# Reading a nanobody interface on a UPF0102 protein

A phenylalanine, set in a loop between an aspartate and an asparagine, marks this site on UPF0102 protein ID47_10260 from Alphaproteobacteria. A helix lies to one side of the loop and a strand to the other. Every structure and outcome here is computed, and none has been confirmed by experiment.

Target sequence: MKWTSYTKGLAAEYLASLFLLFKGYIPQARRYKTPWGEIDLIVKRGKTLVFVEVKKRKYLNCGLEAITAKQRKRIEKAGQVYLGSVNIDFNTVRFDVVIATPKRFYHLKDAWRTV

Starting nanobody sequence: DVQLVESGGGLVQPGGSLRLSCAASESISSNQAMAWYRQGPGEQRELVAVIYSLGVTKYADSVKGRFTISRDNAKNMVYLLMSNLRPEDTAVYYCNQDSDGPWGQGTQVTVSS

Structure prediction before any mutation:
Amino acid sequence: MKWTSYTKGLAAEYLASLFLLFKGYIPQARRYKTPWGEIDLIVKRGKTLVFVEVKKRKYLNCGLEAITAKQRKRIEKAGQVYLGSVNIDFNTVRFDVVIATPKRFYHLKDAWRTV
Amino acid sequence: DVQLVESGGGLVQPGGSLRLSCAASESISSNQAMAWYRQGPGEQRELVAVIYSLGVTKYADSVKGRFTISRDNAKNMVYLLMSNLRPEDTAVYYCNQDSDGPWGQGTQVTVSS
């Protein structure tokens, strides 16, 4: 069965959330949308809250390209909305990238920092 | 471990203002929350204000509209600007990265006529 582009994206995000769960990252939200931006996955491990961008690529090196400044800003704006809306126990925010390839997932921790 | 030293406290009249400072011994990571706590005589330590990554701030209801938390990562500083001070704001104020110690000596703020 061939997946549409939308269906393939949803499967990759779900599988990425499972991949992160086995690493101890507990799901908080998936496809968190705001008028100013969207975050693919929000997960938490200990007191670290992680905003995750999931990139689906055929090969790892196709996925290593930097997240654009525009994309980073959109994720950061959605993150601001999320942080204002929750009262959960955390003290650290991190931005990660998960690259989904047909063979495996790659987890790029701390892919960028604000300011 | 980052060392945090509070300063800027003092005696002030009701309605007055003070700015508390928290100096860190090394760079404060931009992804780390910073917070101010206070403990009045015979009271439990309470959260006053927190500043998270992305510049999001939250305040205890008792200080909303009167206190402002800010940070200057280039100077390794966290500030608490306190306005319209009341006698009930009298406390030792502490800076910390979370509710988990260890706690420094703090800085005393006394609001009295």
């Amino acid at each position: 069965m061939k997946w549409t582009s939308y269906t393939k994206g949803l499967a990759a995000e779900y599988l990425a959330s499972l991949f992160l769960l086995f690493k101890g990252y507990i799901p908080q939200a998936r496809r968190y949308k705001t008028p100013w931006g969207e975050i693919d996955l929000i997960v938490k491990r200990g007191k670290t809250l992680v905003f995750v961008e999931v990139k689906k690529r055929k090969y790892l090196n196709c996925g290593l390209e930097a997240i654009t400044a525009k994309q980073r800003k959109r994720i950061e704006k959605a993150g601001q909305v999320y942080l204002g809306s929750v009262n959960i126990d955390f003290n650290t925010v991190r931005f990660d990238v998960v690259i989904a390839t047909p063979k495996r997932f790659y987890h790029l921790k701390d892919a960028w920092r604000t300011v | 471990d980052v060392q945090l030293v509070e300063s800027g406290g003092g005696l002030v009249q009701p309605g007055g203002s003070l700015r508390l400072s928290c100096a860190a011994s090394e760079s404060i990571s931009s992804n780390q929350a910073m917070a101010w706590y206070r403990q009045g005589p015979g009271e439990q330590r309470e959260l006053v204000a927190v500043i998270y990554s992305l510049g999001v701030t939250k305040y205890a209801d008792s200080v909303k509209g009167r206190f402002t938390i800010s940070r200057d990562n280039a100077k390794n500083m966290v500030y608490l600007l306190m306005s319209n001070l009341r006698p009930e704001d009298t406390a030792v104020y502490y800076c910390n990265q979370d509710s988990d110690g260890p706690w420094g000596q703090g800085t005393q703020v006394t609001v009295s006529s």

Residues are numbered sequentially along each chain, without an antibody numbering scheme. Each candidate carries mutations in the nanobody and is compared with the template, the best design so far.

## The target's strand and loop

Q: How is a candidate with N31Y, A33P and S53D predicted to fare against the template?

A: Far worse, with no reliable binding pose. In the template, CDR1 residues N31 and A33 form backbone hydrogen bonds with target V93 and N91, while S53 in CDR2 rests on V93. Proline lacks a backbone NH and could disrupt this pairing, but the three mutations cannot be judged separately.

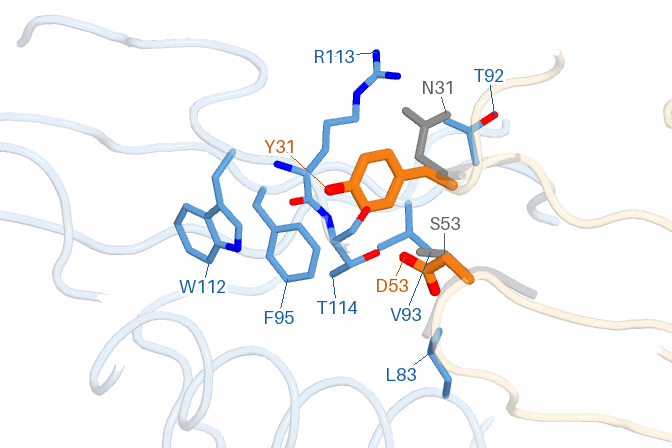
N31Y and S53D, laid onto the template's pose near target T92, V93 and F95, with old side chains gray, new ones orange and target residues blue. In every panel, a dashed line is a polar contact in that particular model; only those that persist from model to model count as bonds in the text.

Q: Would S30G, Q32K and D98R together be expected to give a firmer hold?

A: Yes, and this candidate becomes the template. In CDR3, D98 forms a salt bridge with target K47 but sits near the like-charged D89. R98 pairs with D89 instead and hydrogen-bonds to the backbone of target F90. In CDR1, K32 packs and hydrogen-bonds against target T92, which Q32 only grazes. G30 gives up a bond to the backbone of target T114, and binder D100 loses its salt bridge to K47. Relieving the repulsion plausibly helps, though the gain belongs to the set.

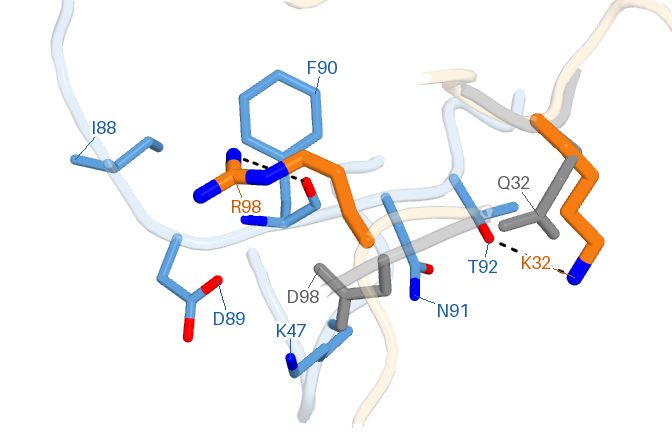
D98R and Q32K beside target K47, D89, F90 and T92.

## The helix face and the adjoining loop

Q: After L54Y, how well is the nanobody predicted to bind?

A: Far less well. L54 in CDR2 nestles among target E76, G79, Q80 and L83 of the helix, along with F95 and T114. Tyrosine keeps the backbone bond to Q80 but loses E76 and G79, and the return of binder D100's salt bridge does not compensate. A rigid ring probably fits this hollow less well than leucine.

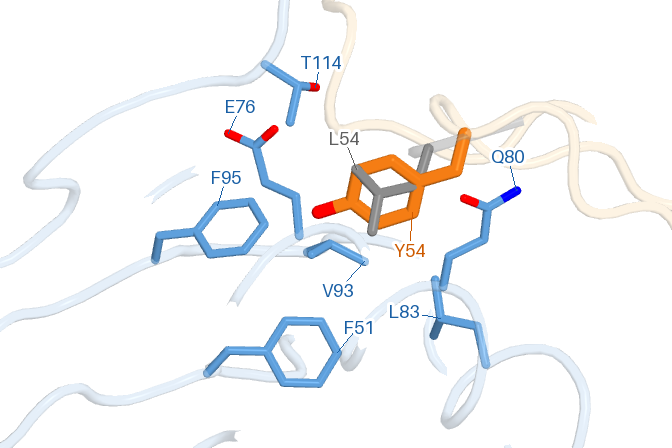
L54Y among target E76, Q80, L83 and F95.

Q: How does V56G compare with the template in the prediction?

A: It fares far worse, and the model cannot place it with confidence. V56 in CDR2 lies against target Q80 and L83. Glycine removes that nonpolar cover and may also loosen the binder's loop.

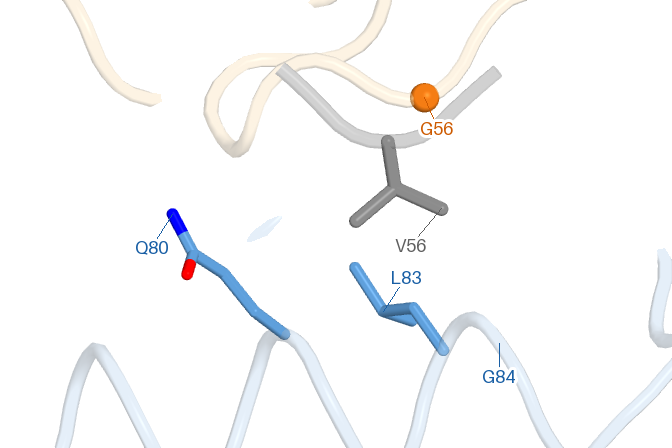
V56G next to target Q80, L83 and G84.

Q: With Y52R, would the modelled grip be firmer?

A: No, it is far weaker, and no dependable pose emerges. Y52 in CDR2 packs against target F90. A flexible, charged arginine is probably a poor substitute for that ring-to-ring contact, even with target D89 nearby.

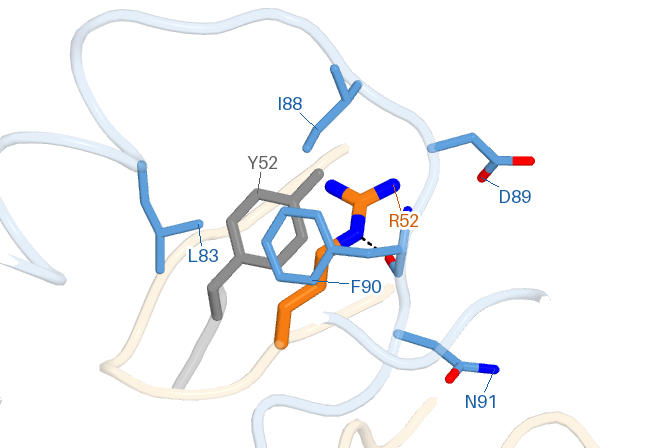
Y52R by target I88, D89 and F90.

Q: What binding is expected after K32Y, Y52N and L54F?

A: Much poorer binding, with no trustworthy pose. The mutations replace the binder residues that touch target T92, F90 and the helix hollow all at once, so this candidate cannot show which matters most.

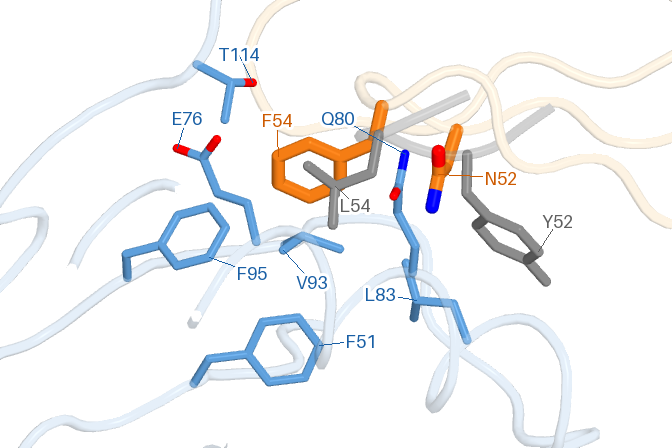
L54F and Y52N, laid onto the template's pose, with target Q80, L83 and F95.

## The acidic loop and the strand edge

Q: How does R98F fare in the model?

A: Worse than the template. Phenylalanine packs on target F90 and N91 but gives up arginine's salt bridge to D89 and its hydrogen bonds, and binder K32 loses its bond to target T92. Nonpolar contact seems not to replace charge pairing here.

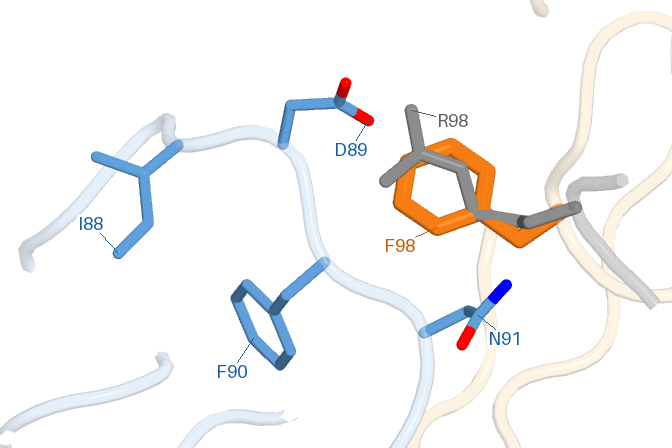
R98F against target D89, F90 and N91.

Q: Would S53R be predicted to tighten binding?

A: No, it holds about as firmly as before, so the template stays. Serine only packs on target V93, whereas arginine also reaches F95 and bonds to the backbones of V93 and W112. However, binder S29 loses its bond to target R113, N31 loses one to V93, and K32 stops packing on T92. The gains and losses appear to cancel.

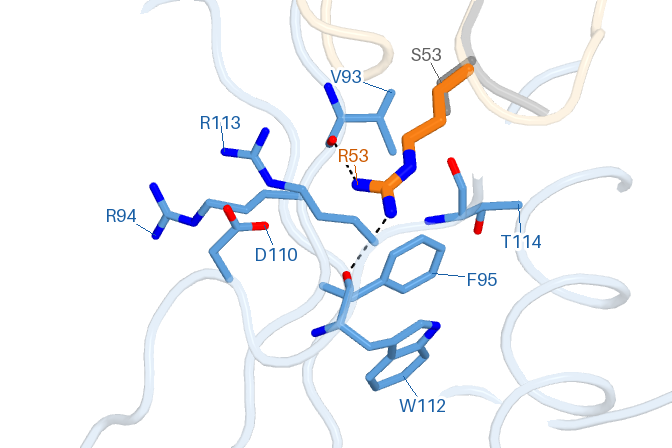
S53R near target V93, F95 and W112.

Q: After R98K, how well should the nanobody bind, by prediction?

A: Probably better, and R98K is carried into the template. Lysine keeps the salt bridge to target D89 and the hydrogen bonds with F90 and N91. It drops arginine's backbone bond to target K47, and binder K32 loses its bond to T92. The contacts do not explain the gain, though the slimmer cation may suit the loop better.

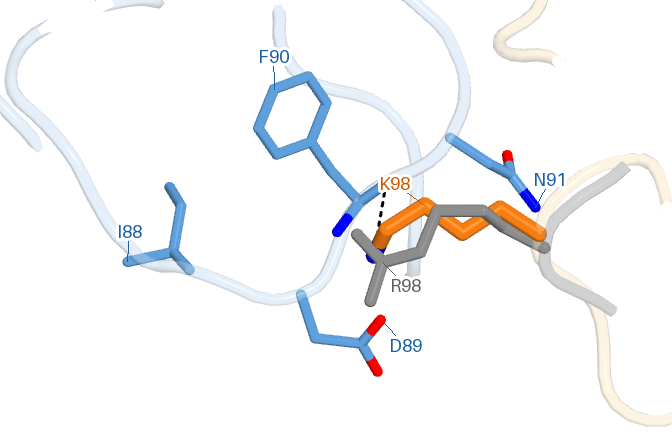
R98K beside target D89, F90 and N91.

## Between helix and strand

Q: How is L54F, on its own, predicted to fare?

A: Far worse. Phenylalanine reaches target F51 and keeps most of leucine's partners, but loses E76 and the backbone bond to Q80. Binder S53 and K58 also stop packing on target V93 and G84, while N31 picks up R113. As with tyrosine, the ring may be too bulky to let CDR2 settle.

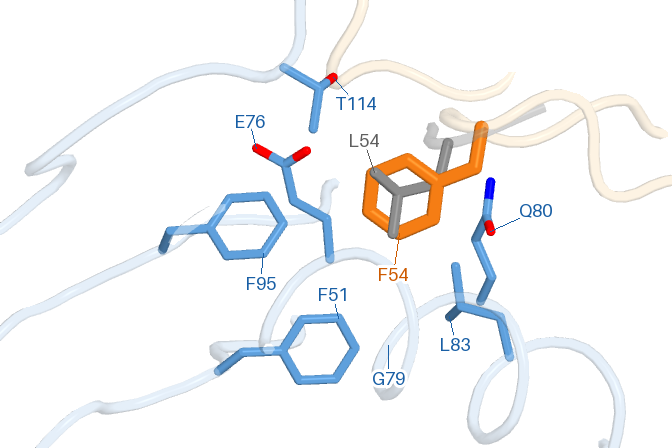
L54F among target F51, Q80, L83 and F95.

Q: Would A33N give a stronger computed hold?

A: No, a far weaker one. Asparagine keeps alanine's backbone pairing and packing with target N91, and adds packing and a hydrogen bond at F90. Yet binder K98 loses its bonds to those same residues, and L54 slips off target T114. The larger side chain seems to displace its neighbours.

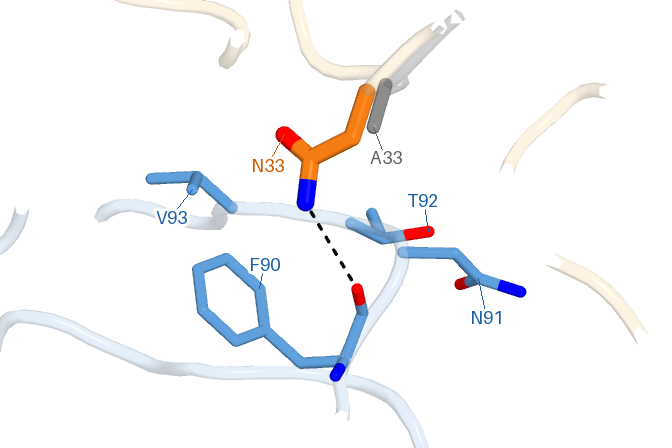
A33N next to target F90 and N91.

Q: Following S53K, what does the model expect of binding?

A: About the same as before, and serine is kept. Lysine extends the packing from target V93 to F95. Binder N31 trades one bond to V93 for packing there and a bond to target D110, and K98 gains packing on N91, but S29 loses R113. Like arginine, lysine seems to rearrange contacts without net benefit.

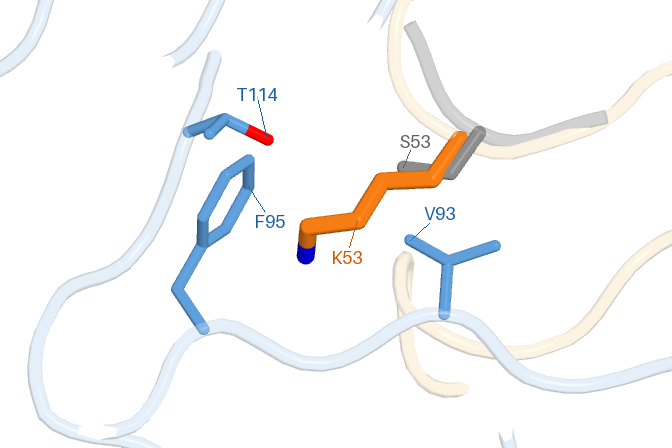
S53K by target V93, F95 and T114.

## The helix end and the loop beyond it

Q: How does V56S stand against the template in the prediction?

A: Far worse, without a convincing pose. Serine is smaller and more polar than valine. Together with the glycine result, this suggests that target Q80 and L83 need a nonpolar side chain against them.

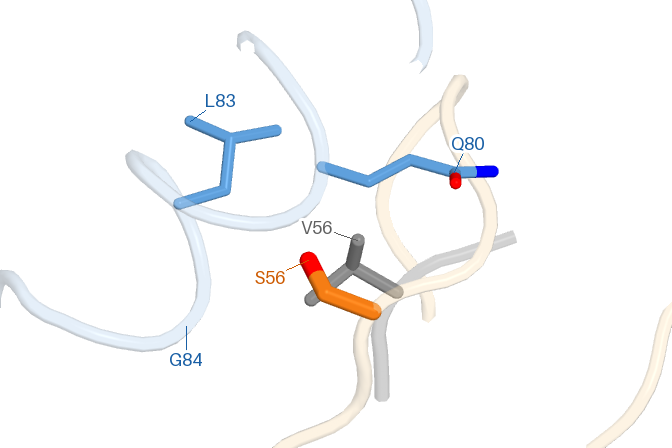
V56S beside target Q80, L83 and G84.

Q: Would the nanobody be expected to hold more firmly with K58V?

A: No, far less firmly, and its position on the target becomes uncertain. K58 in CDR2 packs on target G84 and hydrogen-bonds to the backbones of L83 and V86, where the helix ends. Carbonyls at such an end welcome a positive donor, which valine cannot supply.

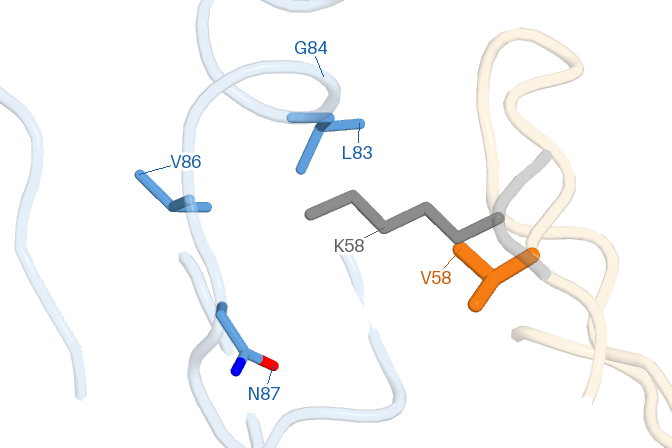
K58V near target L83, G84 and V86.

Q: After Y52V, V56Y and Q97S, how good is the predicted binding?

A: Far poorer, with no settled pose. Y52V removes the ring that meets target F90, V56Y adds bulk against the helix, and Q97S alters a CDR3 residue that only brushes target N91. Their separate effects are unknown.

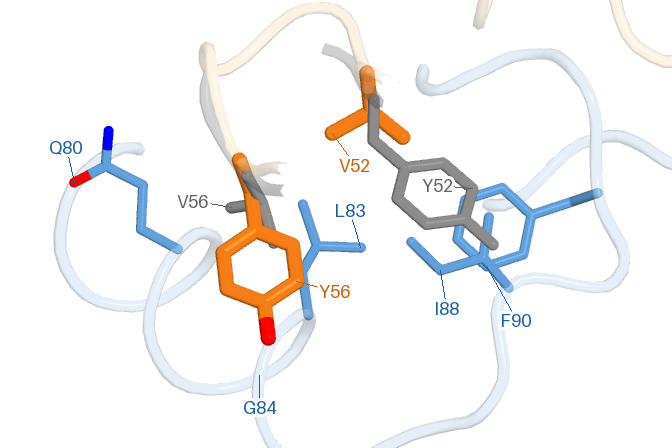
V56Y and Y52V with target Q80, L83 and F90.

Q: How does K58N come out in the model?

A: Far worse than the template. Asparagine makes no lasting contact with the target, and binder N31's new packing on target R113 does not make up for it. Although asparagine can donate hydrogen bonds, it probably lacks the reach and charge that lysine brings to target L83 and V86.

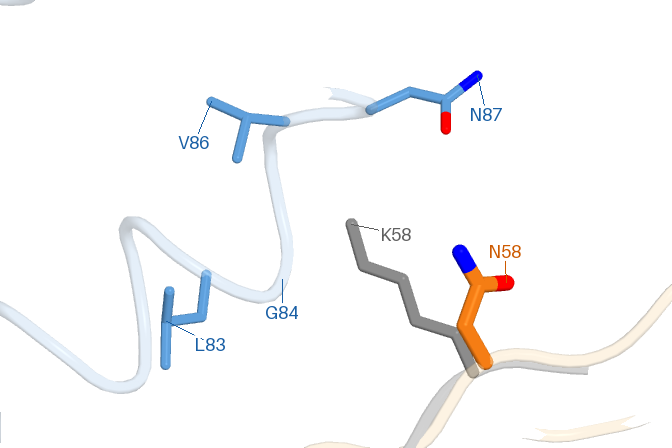
K58N by target L83, G84 and V86.

Q: Would Y52L be predicted to strengthen the hold?

A: No, it holds less firmly. Leucine still touches target F90 and adds L83 and I88, and binder N31 gains R113, but K98 loses its salt bridge to target D89. Tyrosine's ring may seat the target's loop in a way that neither leucine nor arginine does.

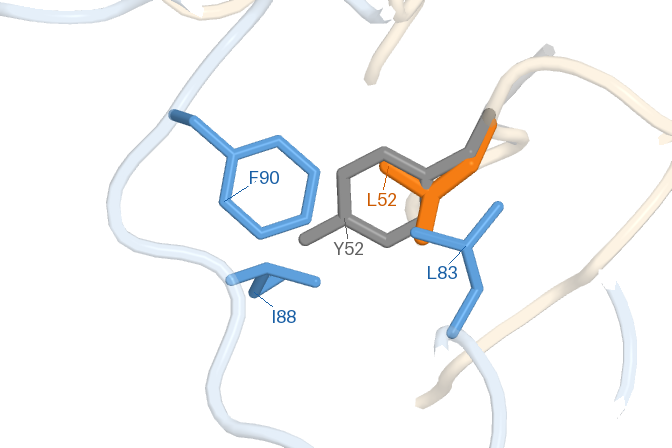
Y52L among target L83, I88 and F90.

## What the target asks of a binder

The best design carries S30G, Q32K and D98K. It is predicted to bind far better than the starting nanobody, and its modelled interface is moderately confident.

Final sequence: DVQLVESGGGLVQPGGSLRLSCAASESISGNKAMAWYRQGPGEQRELVAVIYSLGVTKYADSVKGRFTISRDNAKNMVYLLMSNLRPEDTAVYYCNQKSDGPWGQGTQVTVSS

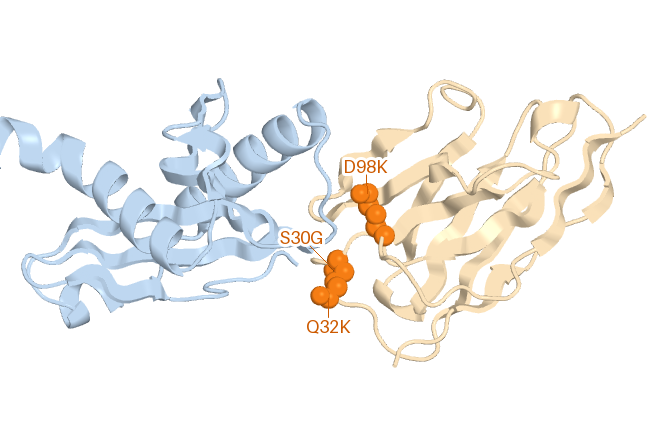
The whole final complex, with the target pale blue, the binder pale orange and side chains that differ from the start as orange spheres.

At the target's loop, the predictions favor a positive charge at binder position 98 facing D89, with lysine ahead of arginine, and tyrosine at 52 against F90. Along the helix, they favor leucine at 54 in the hollow, valine at 56 over Q80 and L83, and lysine at 58 reaching the backbone at the helix end.

Binder N31 and A33 pair with the backbone of target V93 and N91, and a small side chain appears to suit position 33. Binder S29 and D100 add polar links to target R113 and K47 in the final model, though neither is mutated. G30 and K32 are never isolated, so their value is uncertain. Position 53 tolerates lysine or arginine without gain.

The predictions argue against aromatic rings at 54 or 98, glycine or serine at 56, short side chains at 58, asparagine at 33, and leucine or arginine at 52. They also discourage adding contacts that cost a neighbouring residue its own.